The target is a bacterial replication initiation protein.

Target sequence: MNGGVQLPLRGENFGAYSPSGVEMGRTYLHSVVRQIVLDAYAELGKTVPNKTYVYGETGFVHGGRIRPHRTHQNGTSVDFMVPVLDQANQSVPLPSSPLNRFGYGLEFDDQGRLPGIRIDFDAMVEHLYQLSVAARRHNVTIERVIFDPPLMEKLFRSSRRGAELADILPFMKARPWIRHDEHYHIDFGIPCLPLREYRGN

Starting nanobody, numbered sequentially along the chain: QVQLVETGGGLVQPGGSLKLSCAASGSISRFNNLGWYRQAPGKQRELVATMGKLGGTASEDSVKGRFTISRDNAKNTVYLQMNSLKPEDTAVYYCNARKGIFDPTNYWGQGTQVTVSS

Modelled complex:
């Protein structure tokens, strides 16, 4: 596999949803997308130093083949697990174990709550904002944001910056086939190379 | 094992100032996050101000511009400077230190009472 680079297992304010997911190569990204993700985390460490962030699976599977003819580069999609607050209002990682599919099996109510934790909409707004800033700095568009539509309305109403996100990011309005209450999915736009302009590698 | 001890609480009039100190029994430079929380009677504990390992600070909207978190690594002490105090700032204030984002280790002090009353 060419072109993919892996997110670090952990940084100062972020970590992987699953160590085994990292070992299985489920966290590789296009190099520019990786830098966008890391740049956003660095800024979050300055603006919201108490918030903990968790990244999930990428759309780039280690060992997959990239066909040069008419292919787009893989690794331009990233799942982010929702940031949460515990009962002491501390930011903590989304609970992750094999029993809950490393977070993916959790089901929040329509207010963004589970026993003992709730979605931290302010932290999520800040993250999406910083991703938008980092993407723009790298001349990369965010092509789609997928999140649960009822919870998305709470996200937009959580703050002025949350309301602004509705105008600047392309949130998918249709209900996704799989509910996206425990993570948000982001597609980044990376241009495809015209295949007829290289030697047919 | 790290112990945290808060001092500097007391009774103060509205508009007054107070400086809280949190002395740690070990180095504070290694912690991912240092913070001050408060809990008023009948309410949940809430974040007041925090400082991250990367140097960023944040505070609750109701105290922005009035409260400032700082630290002295040589003295292993975290501070909360509280200015323009209001009656709604009355609470027990707790110091908090978090070792890492995935480490369940989380240190709390016993708290210090701040009362803002005429």
């Amino acid at each position: 596999m060419n072109g993919g680079v892996q997110l670090p297992l952990r940084g100062e304010n972020f970590g992987a949803y699953s160590p085994s997911g990292v070992e299985m190569g489920r966290t590789y990204l296009h190099s520019v997308v990786r830098q966008i993700v890391l740049d956003a985390y660095a800024e979050l460490g300055k603006t919201v130093p108490n918030k903990t962030y968790v990244y999930g699976e990428t759309g780039f599977v280690h060992g997959g083949r990239i066909r040069p003819h008419r292919t787009h580069q893989n690794g331009t999609s990233v799942d982010f697990m929702v940031p949460v607050l515990d009962q002491a209002n501390q930011s903590v990682p989304l609970p992750s174990s094999p029993l809950n599919r490393f977070g993916y099996g959790l089901e929040f109510d329509d207010q963004g709550r589970l026993p003992g934790i709730r979605i931290d909409f302010d932290a999520m707004v800040e993250h999406l904002y910083q991703l938008s800033v980092a993407a723009r700095r790298h001349n990369v568009t965010i092509e789609r944001v997928i999140f649960d539509p009822p919870l998305m309305e709470k996200l937009f109403r959580s703050s002025r910056r949350g309301a602004e996100l509705a105008d600047i990011l392309p949130f998918m309005k249709a209900r996704p086939w799989i509910r996206h209450d425990e993570h948000y999915h982001i597609d980044f736009g990376i241009p495809c190379l015209p295949l007829r302009e290289y030697r047919g590698n | 094992q790290v112990q945290l001890v808060e001092t500097g609480g007391g009774l103060v009039q509205p508009g007054g100032s107070l400086k809280l100190s949190c002395a740690a029994s070990g180095s504070i430079s290694r912690f991912n996050n240092l913070g001050w929380y408060r809990q008023a009677p009948g309410k949940q504990r809430e974040l007041v101000a925090t400082m991250g390992k990367l140097g960023g600070t944040a505070s609750e909207d109701s105290v922005k511009g009035r409260f400032t978190i700082s630290r002295d690594n040589a003295k292993n002490t975290v501070y909360l400077q509280m200015n323009s105090l209001k009656p709604e700032d009355t609470a027990v204030y707790y110091c908090n230190a978090r070792k890492g984002i995935f480490d369940p280790t989380n240190y709390w002090g016993q708290g210090t009472q701040v009362t803002v009353s005429s």

All structures and effects on binding described here come from computer prediction, not from measurement.

## Variant 1: K53R and N96Q

Together, the replacements K53R in CDR2 and N96Q in CDR3 are expected to reduce affinity. Lys53 of the binder only grazes Glu12 of the target, whereas Arg53 forms a salt bridge with it. Meanwhile, Asn96 has a hydrogen bond to the target's Gln90 that the longer Gln96 does not keep. The lost bond may outweigh an exposed salt bridge, but the two effects cannot be separated. The starting design remains the baseline.

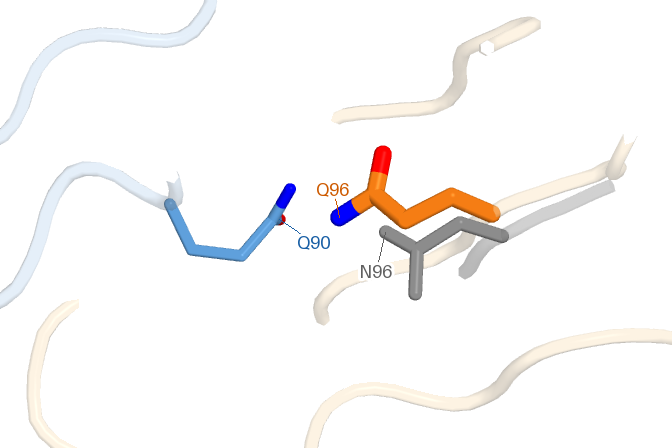
N96Q beside the target's Gln90, with the old side chain in gray, the new one in orange and target residues in blue. The close-ups each come from a single predicted structure, whose polar contacts are dashed; some don't hold up in repeat predictions, and the text doesn't count them.

## Variant 2: A58I

The CDR2 replacement A58I is expected to hurt binding severely. Ala58 rests against Pro49 in a target loop, and with isoleucine there the complex can no longer be modelled reliably. A methyl group suits a close approach to a proline ring, and the larger, branched side chain probably lacks room. Ala58 stays.

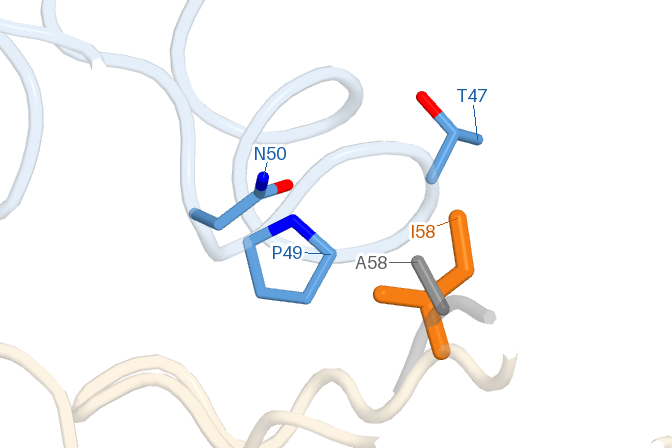
A58I with target residues Thr47, Pro49 and Asn50.

## Variant 3: T57S

With T57S in CDR2, the modelled interaction is essentially unchanged. Thr57 lies at the fringe of the interface, brushing the target's Lys46, Thr47 and Pro49. Serine keeps the hydroxyl, drops the methyl and still brushes Lys46 and Pro49. The methyl apparently contributes little, and the baseline keeps threonine.

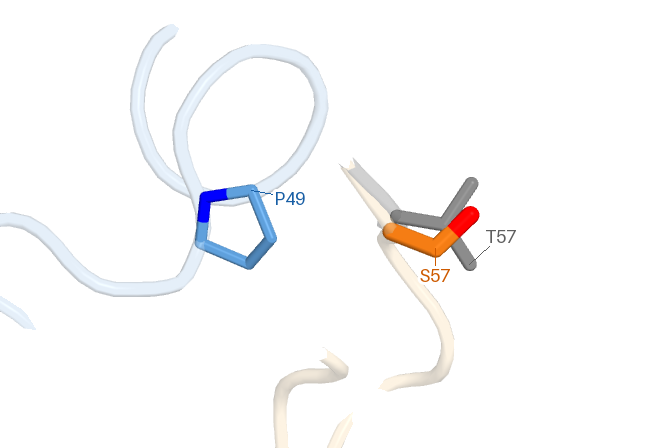
T57S near the target's Pro49.

## Variant 4: T57Y

Placing tyrosine at the same position, T57Y, is expected neither to help nor to hurt. Despite its size, Tyr57 makes only the same faint contacts with the target's Lys46, Thr47 and Pro49. The ring seems to find space but no surface to settle against, and it is not carried forward.

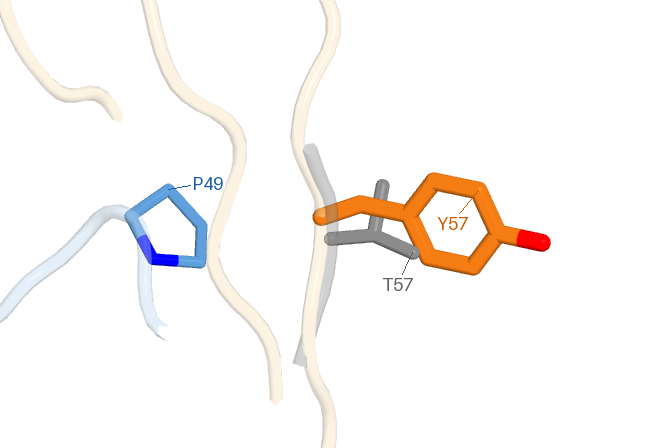
T57Y near the target's Pro49.

## Variant 5: R98Q

R98Q, in CDR3, is expected to reduce affinity sharply. Arg98 lies against the target's Gln90 and hydrogen bonds to the backbone of Ser91. Arginine suits this double role, with a long stem for packing and a charged tip that donates hydrogen bonds. Glutamine is shorter and neutral and probably cannot do both, although the variant gives no dependable structure in which to check. Arg98 is retained.

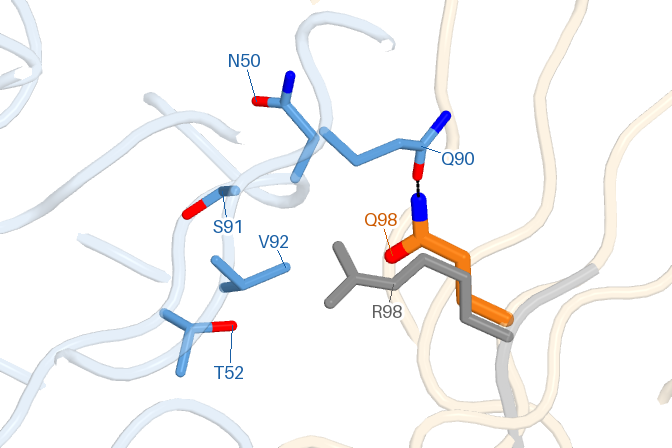
R98Q with target residues Asn50, Thr52, Gln90, Ser91 and Val92.

## Variant 6: L54V

The CDR2 replacement L54V leaves predicted affinity about where it was. Leu54 leans on the target's Glu12, while the shorter valine makes no consistent contact. A hydrophobic side chain touching a charged loop residue is probably worth little, so a contact can vanish without an evident cost. The baseline is unchanged.

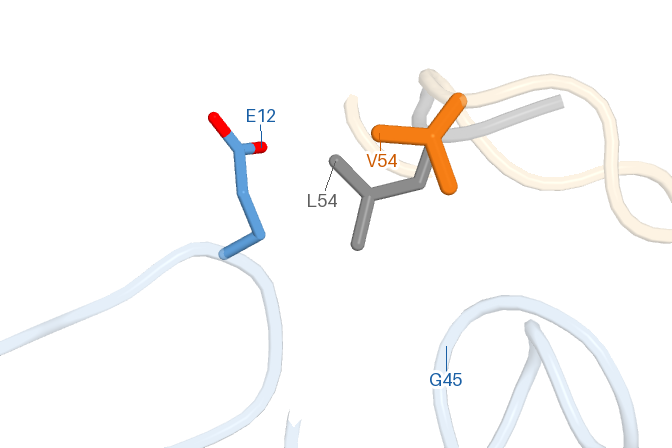
L54V with target residues Glu12 and Gly45.

## Variant 7: I101P

When CDR3 receives I101P, the modelled interaction gets stronger. Ile101 sits against the target's Asn13, Phe14 and Thr52, and Pro101 shifts to Glu12, Asn13 and Thr52. The neighbouring binder residue, Phe102, now reaches Phe14 and Thr52 in addition to its earlier partners.

Proline is compact and restricts the backbone, so it may both steady the loop and leave room for the aromatic ring to seat more fully. A replacement can thus act through its neighbour. This variant becomes the baseline.

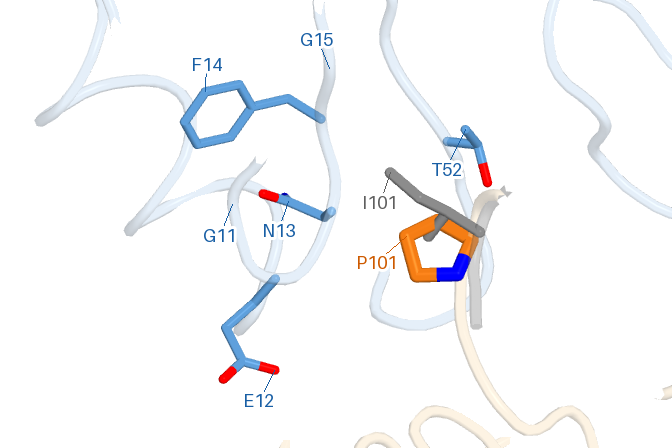
I101P with target residues Gly11, Glu12, Asn13, Phe14, Gly15 and Thr52.

## Variant 8: F102L

F102L, at the next CDR3 position, is expected to hurt binding greatly. Phe102 spans the target's Arg10, Phe14, Gly15, Thr52, Val54 and Pro93, a patch formed by strands and adjoining loops. Leucine keeps only the contact with Gly15, and some new packing between the binder's Asn106 and the target's Gln90 does not compensate. Since leucine is also hydrophobic, the patch probably needs the breadth and flat shape of the phenyl ring. Phe102 stays.

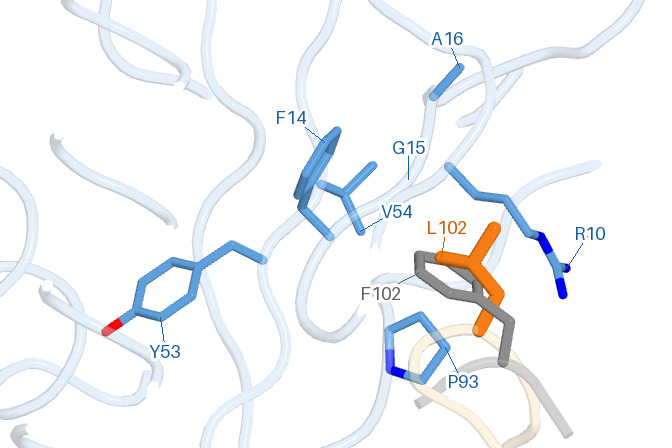
F102L with target residues Arg10, Phe14, Gly15, Ala16, Tyr53, Val54 and Pro93.

## Variant 9: N33I and G56F

Combining N33I in CDR1 with G56F in CDR2 is expected to enhance affinity. Ile33 keeps the packing of Asn33 against the target's Asn50 but cannot make its hydrogen bond to the backbone of Pro49. Gly56 only skims the target's Gly45, Lys46 and Pro49, whereas Phe56 lies against Lys46, which belongs to a helix. Elsewhere, the binder's Asn32 loses its hydrogen bond to the backbone of the target's Glu12.

An aromatic ring can cover the hydrocarbon stem of a lysine, and added nonpolar contact may more than repay the lost hydrogen bonds. Neither replacement is tested alone, so the credit belongs to the pair. Both join Pro101 in the new baseline.

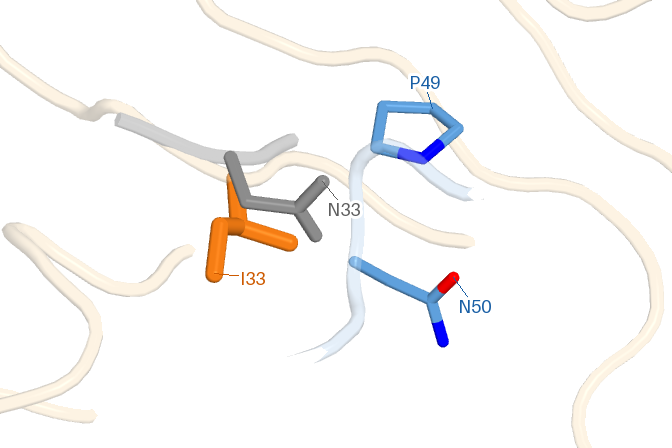
N33I with target residues Pro49 and Asn50.

## Variant 10: F102L and N106Y

With F102L and N106Y together in CDR3, the modelled interaction gets much weaker. Leu102 again touches only Gly15 of the target. Tyr106 trades the hydrogen bond between Asn106 and the target's Gln90 for packing against Gln90 and Val92 and a hydrogen bond to the backbone of Ser91.

Other binder residues adjust: Asn32 regains its bond to the Glu12 backbone, Arg98 bonds to Thr52, and Pro101 moves from Thr52 to Phe14. These contacts do not rescue the variant. Given Variant 8, the loss of Phe102 is the likely cause, and the merit of Tyr106 alone is unknown. Neither replacement is kept.

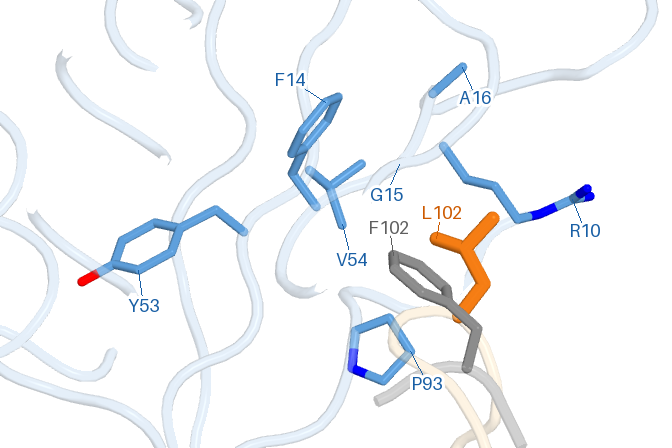
F102L with target residues Arg10, Phe14, Gly15, Ala16, Tyr53, Val54 and Pro93.

## Variant 11: P101E

The CDR3 replacement P101E is expected to cause a large drop in affinity. In the current baseline, Pro101 rests on the target's Thr52, while the glutamate variant has no trustworthy bound arrangement. Glutamate removes the backbone restraint and puts a negative charge near the target's Glu12. Isoleucine also lacks that restraint yet is accommodated, so the charge may be an important part of the problem. Pro101 remains.

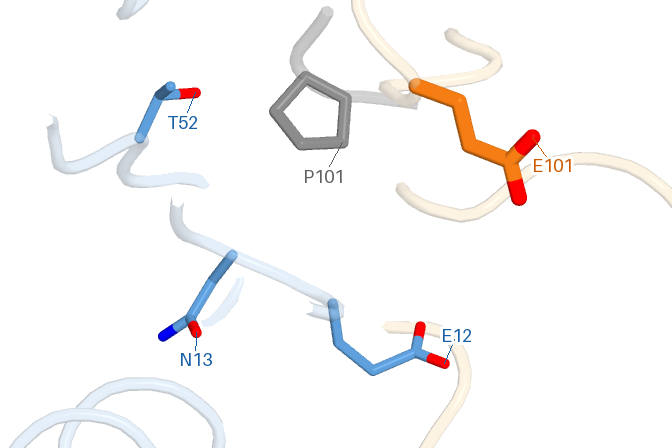
P101E, with the variant laid onto the earlier design's pose, beside target residues Glu12, Asn13 and Thr52.

## Variant 12: T50I and F102W

Pairing T50I in CDR2 with F102W in CDR3 makes the modelled interaction far weaker. In the baseline, the binder's Thr50 sits against the target's Pro49 and Asn50, and Phe102 covers the patch around Phe14 and Val54. The variant cannot be placed on the target with confidence. Both replacements add bulk at sites that already make close contact, so crowding is plausible, but either could be responsible. Both are set aside.

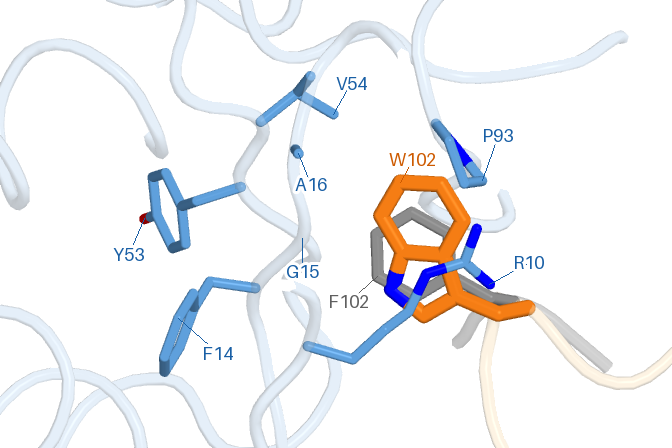
F102W with target residues Arg10, Phe14, Gly15, Ala16, Tyr53, Val54 and Pro93.

## Variant 13: F56E

F56E, in CDR2, is expected to reduce affinity substantially. Like Phe56, Glu56 lies against the target's Lys46, and it also touches Pro49, so the contacts alone do not explain the result. Although the charges are opposite, no salt bridge to Lys46 appears. Glutamate may pay for shedding water without gaining a charge partner, while offering less nonpolar surface than the ring. Phe56 is retained.

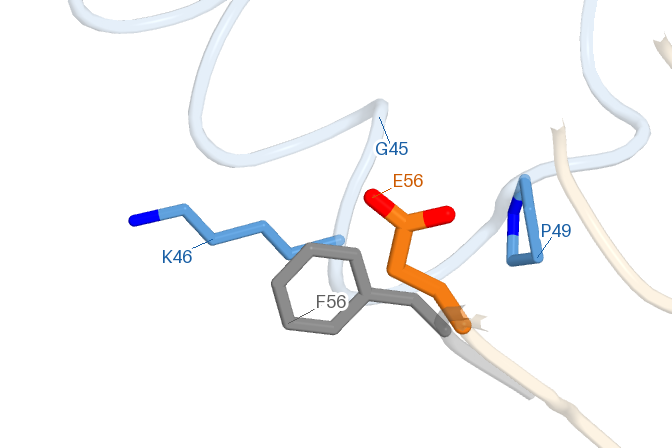
F56E with target residues Gly45, Lys46 and Pro49.

## Variant 14: F56I and N96S

The combination of F56I in CDR2 and N96S in CDR3 is expected to hurt binding badly. Baseline Phe56 covers the target's Lys46 and Asn96 hydrogen bonds to its Gln90, but no reliable complex emerges for the variant. Isoleucine lacks a flat aromatic face, and serine may be too short to reach Gln90. The loss cannot be assigned to either one, and the baseline stands.

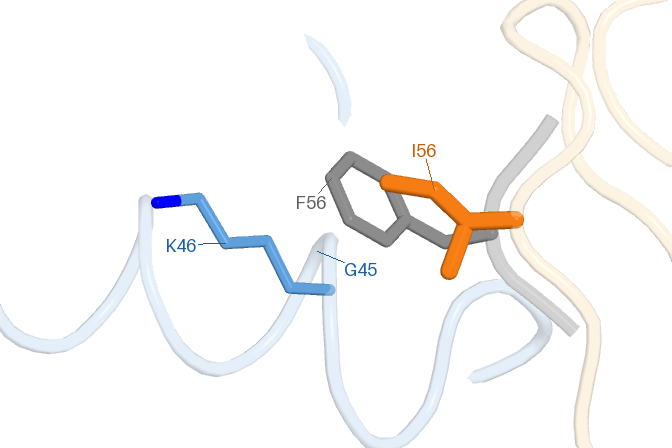
F56I with target residues Gly45 and Lys46.

## Variant 15: T57Q

With T57Q in CDR2, the modelled interaction gets weaker. Thr57 lightly touches the target's Lys46 and Pro49, and glutamine retains only the slight contact with Pro49. So small a change does not account for the outcome. Size alone is also an unlikely cause, since tyrosine is tolerated here on the earlier baseline. Thr57 stays.

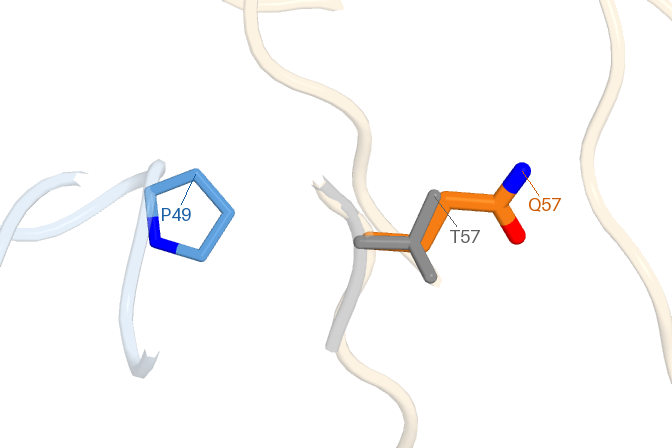
T57Q near the target's Pro49.

## The final design

The best design overall is Variant 9, which carries N33I, G56F and I101P. It is expected to bind much more strongly than the starting nanobody, though confidence in its modelled interface is only moderate.

Final sequence: QVQLVETGGGLVQPGGSLKLSCAASGSISRFNILGWYRQAPGKQRELVATMGKLGFTASEDSVKGRFTISRDNAKNTVYLQMNSLKPEDTAVYYCNARKGPFDPTNYWGQGTQVTVSS

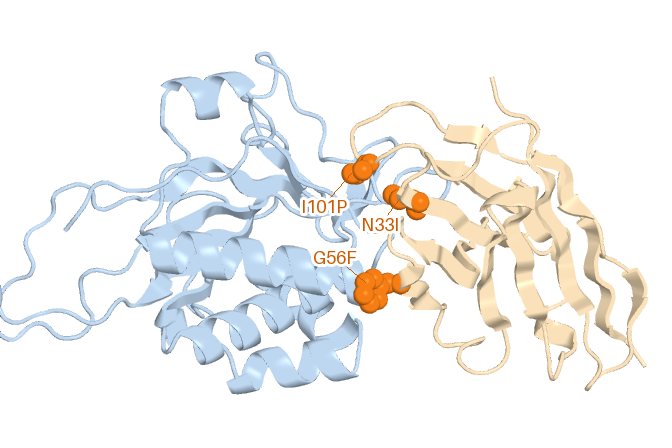
The whole final complex, with the target in pale blue, the binder in pale orange and the side chains that differ from the start as orange spheres.

## What the target wants from a binder

The predictions favor an interface centred on CDR3. Phenylalanine at binder position 102 covers the target patch around Phe14, Gly15 and Val54, best supported by a compact proline at 101. Leucine at 102 and glutamate at 101 are to be avoided, and tryptophan at 102 has no support from the one pair that includes it.

At the target loop from Asn89 to Ser91, the models favor well-placed hydrogen-bonding groups, especially the long, charged Arg98, which glutamine cannot replace. Binder residues Asn96 and Asn106 bond to Gln90, framework Tyr37 and Trp108 lie against it, and the backbone of Arg45 bonds to Asn89. Both variants that alter Asn96 fare worse, though each carries another replacement.

Along the target's Lys46, Pro49 and Asn50, the favored binder combines Ile33 with an aromatic Phe56, retains Thr50 and keeps a small alanine at 58. Glutamate at 56, isoleucine at 58 and glutamine at 57 are all expected to reduce affinity. The other replacements tried at the peripheral positions 54 and 57 make little predicted difference, so close fit at the main contact sites appears to matter more than changes at the rim.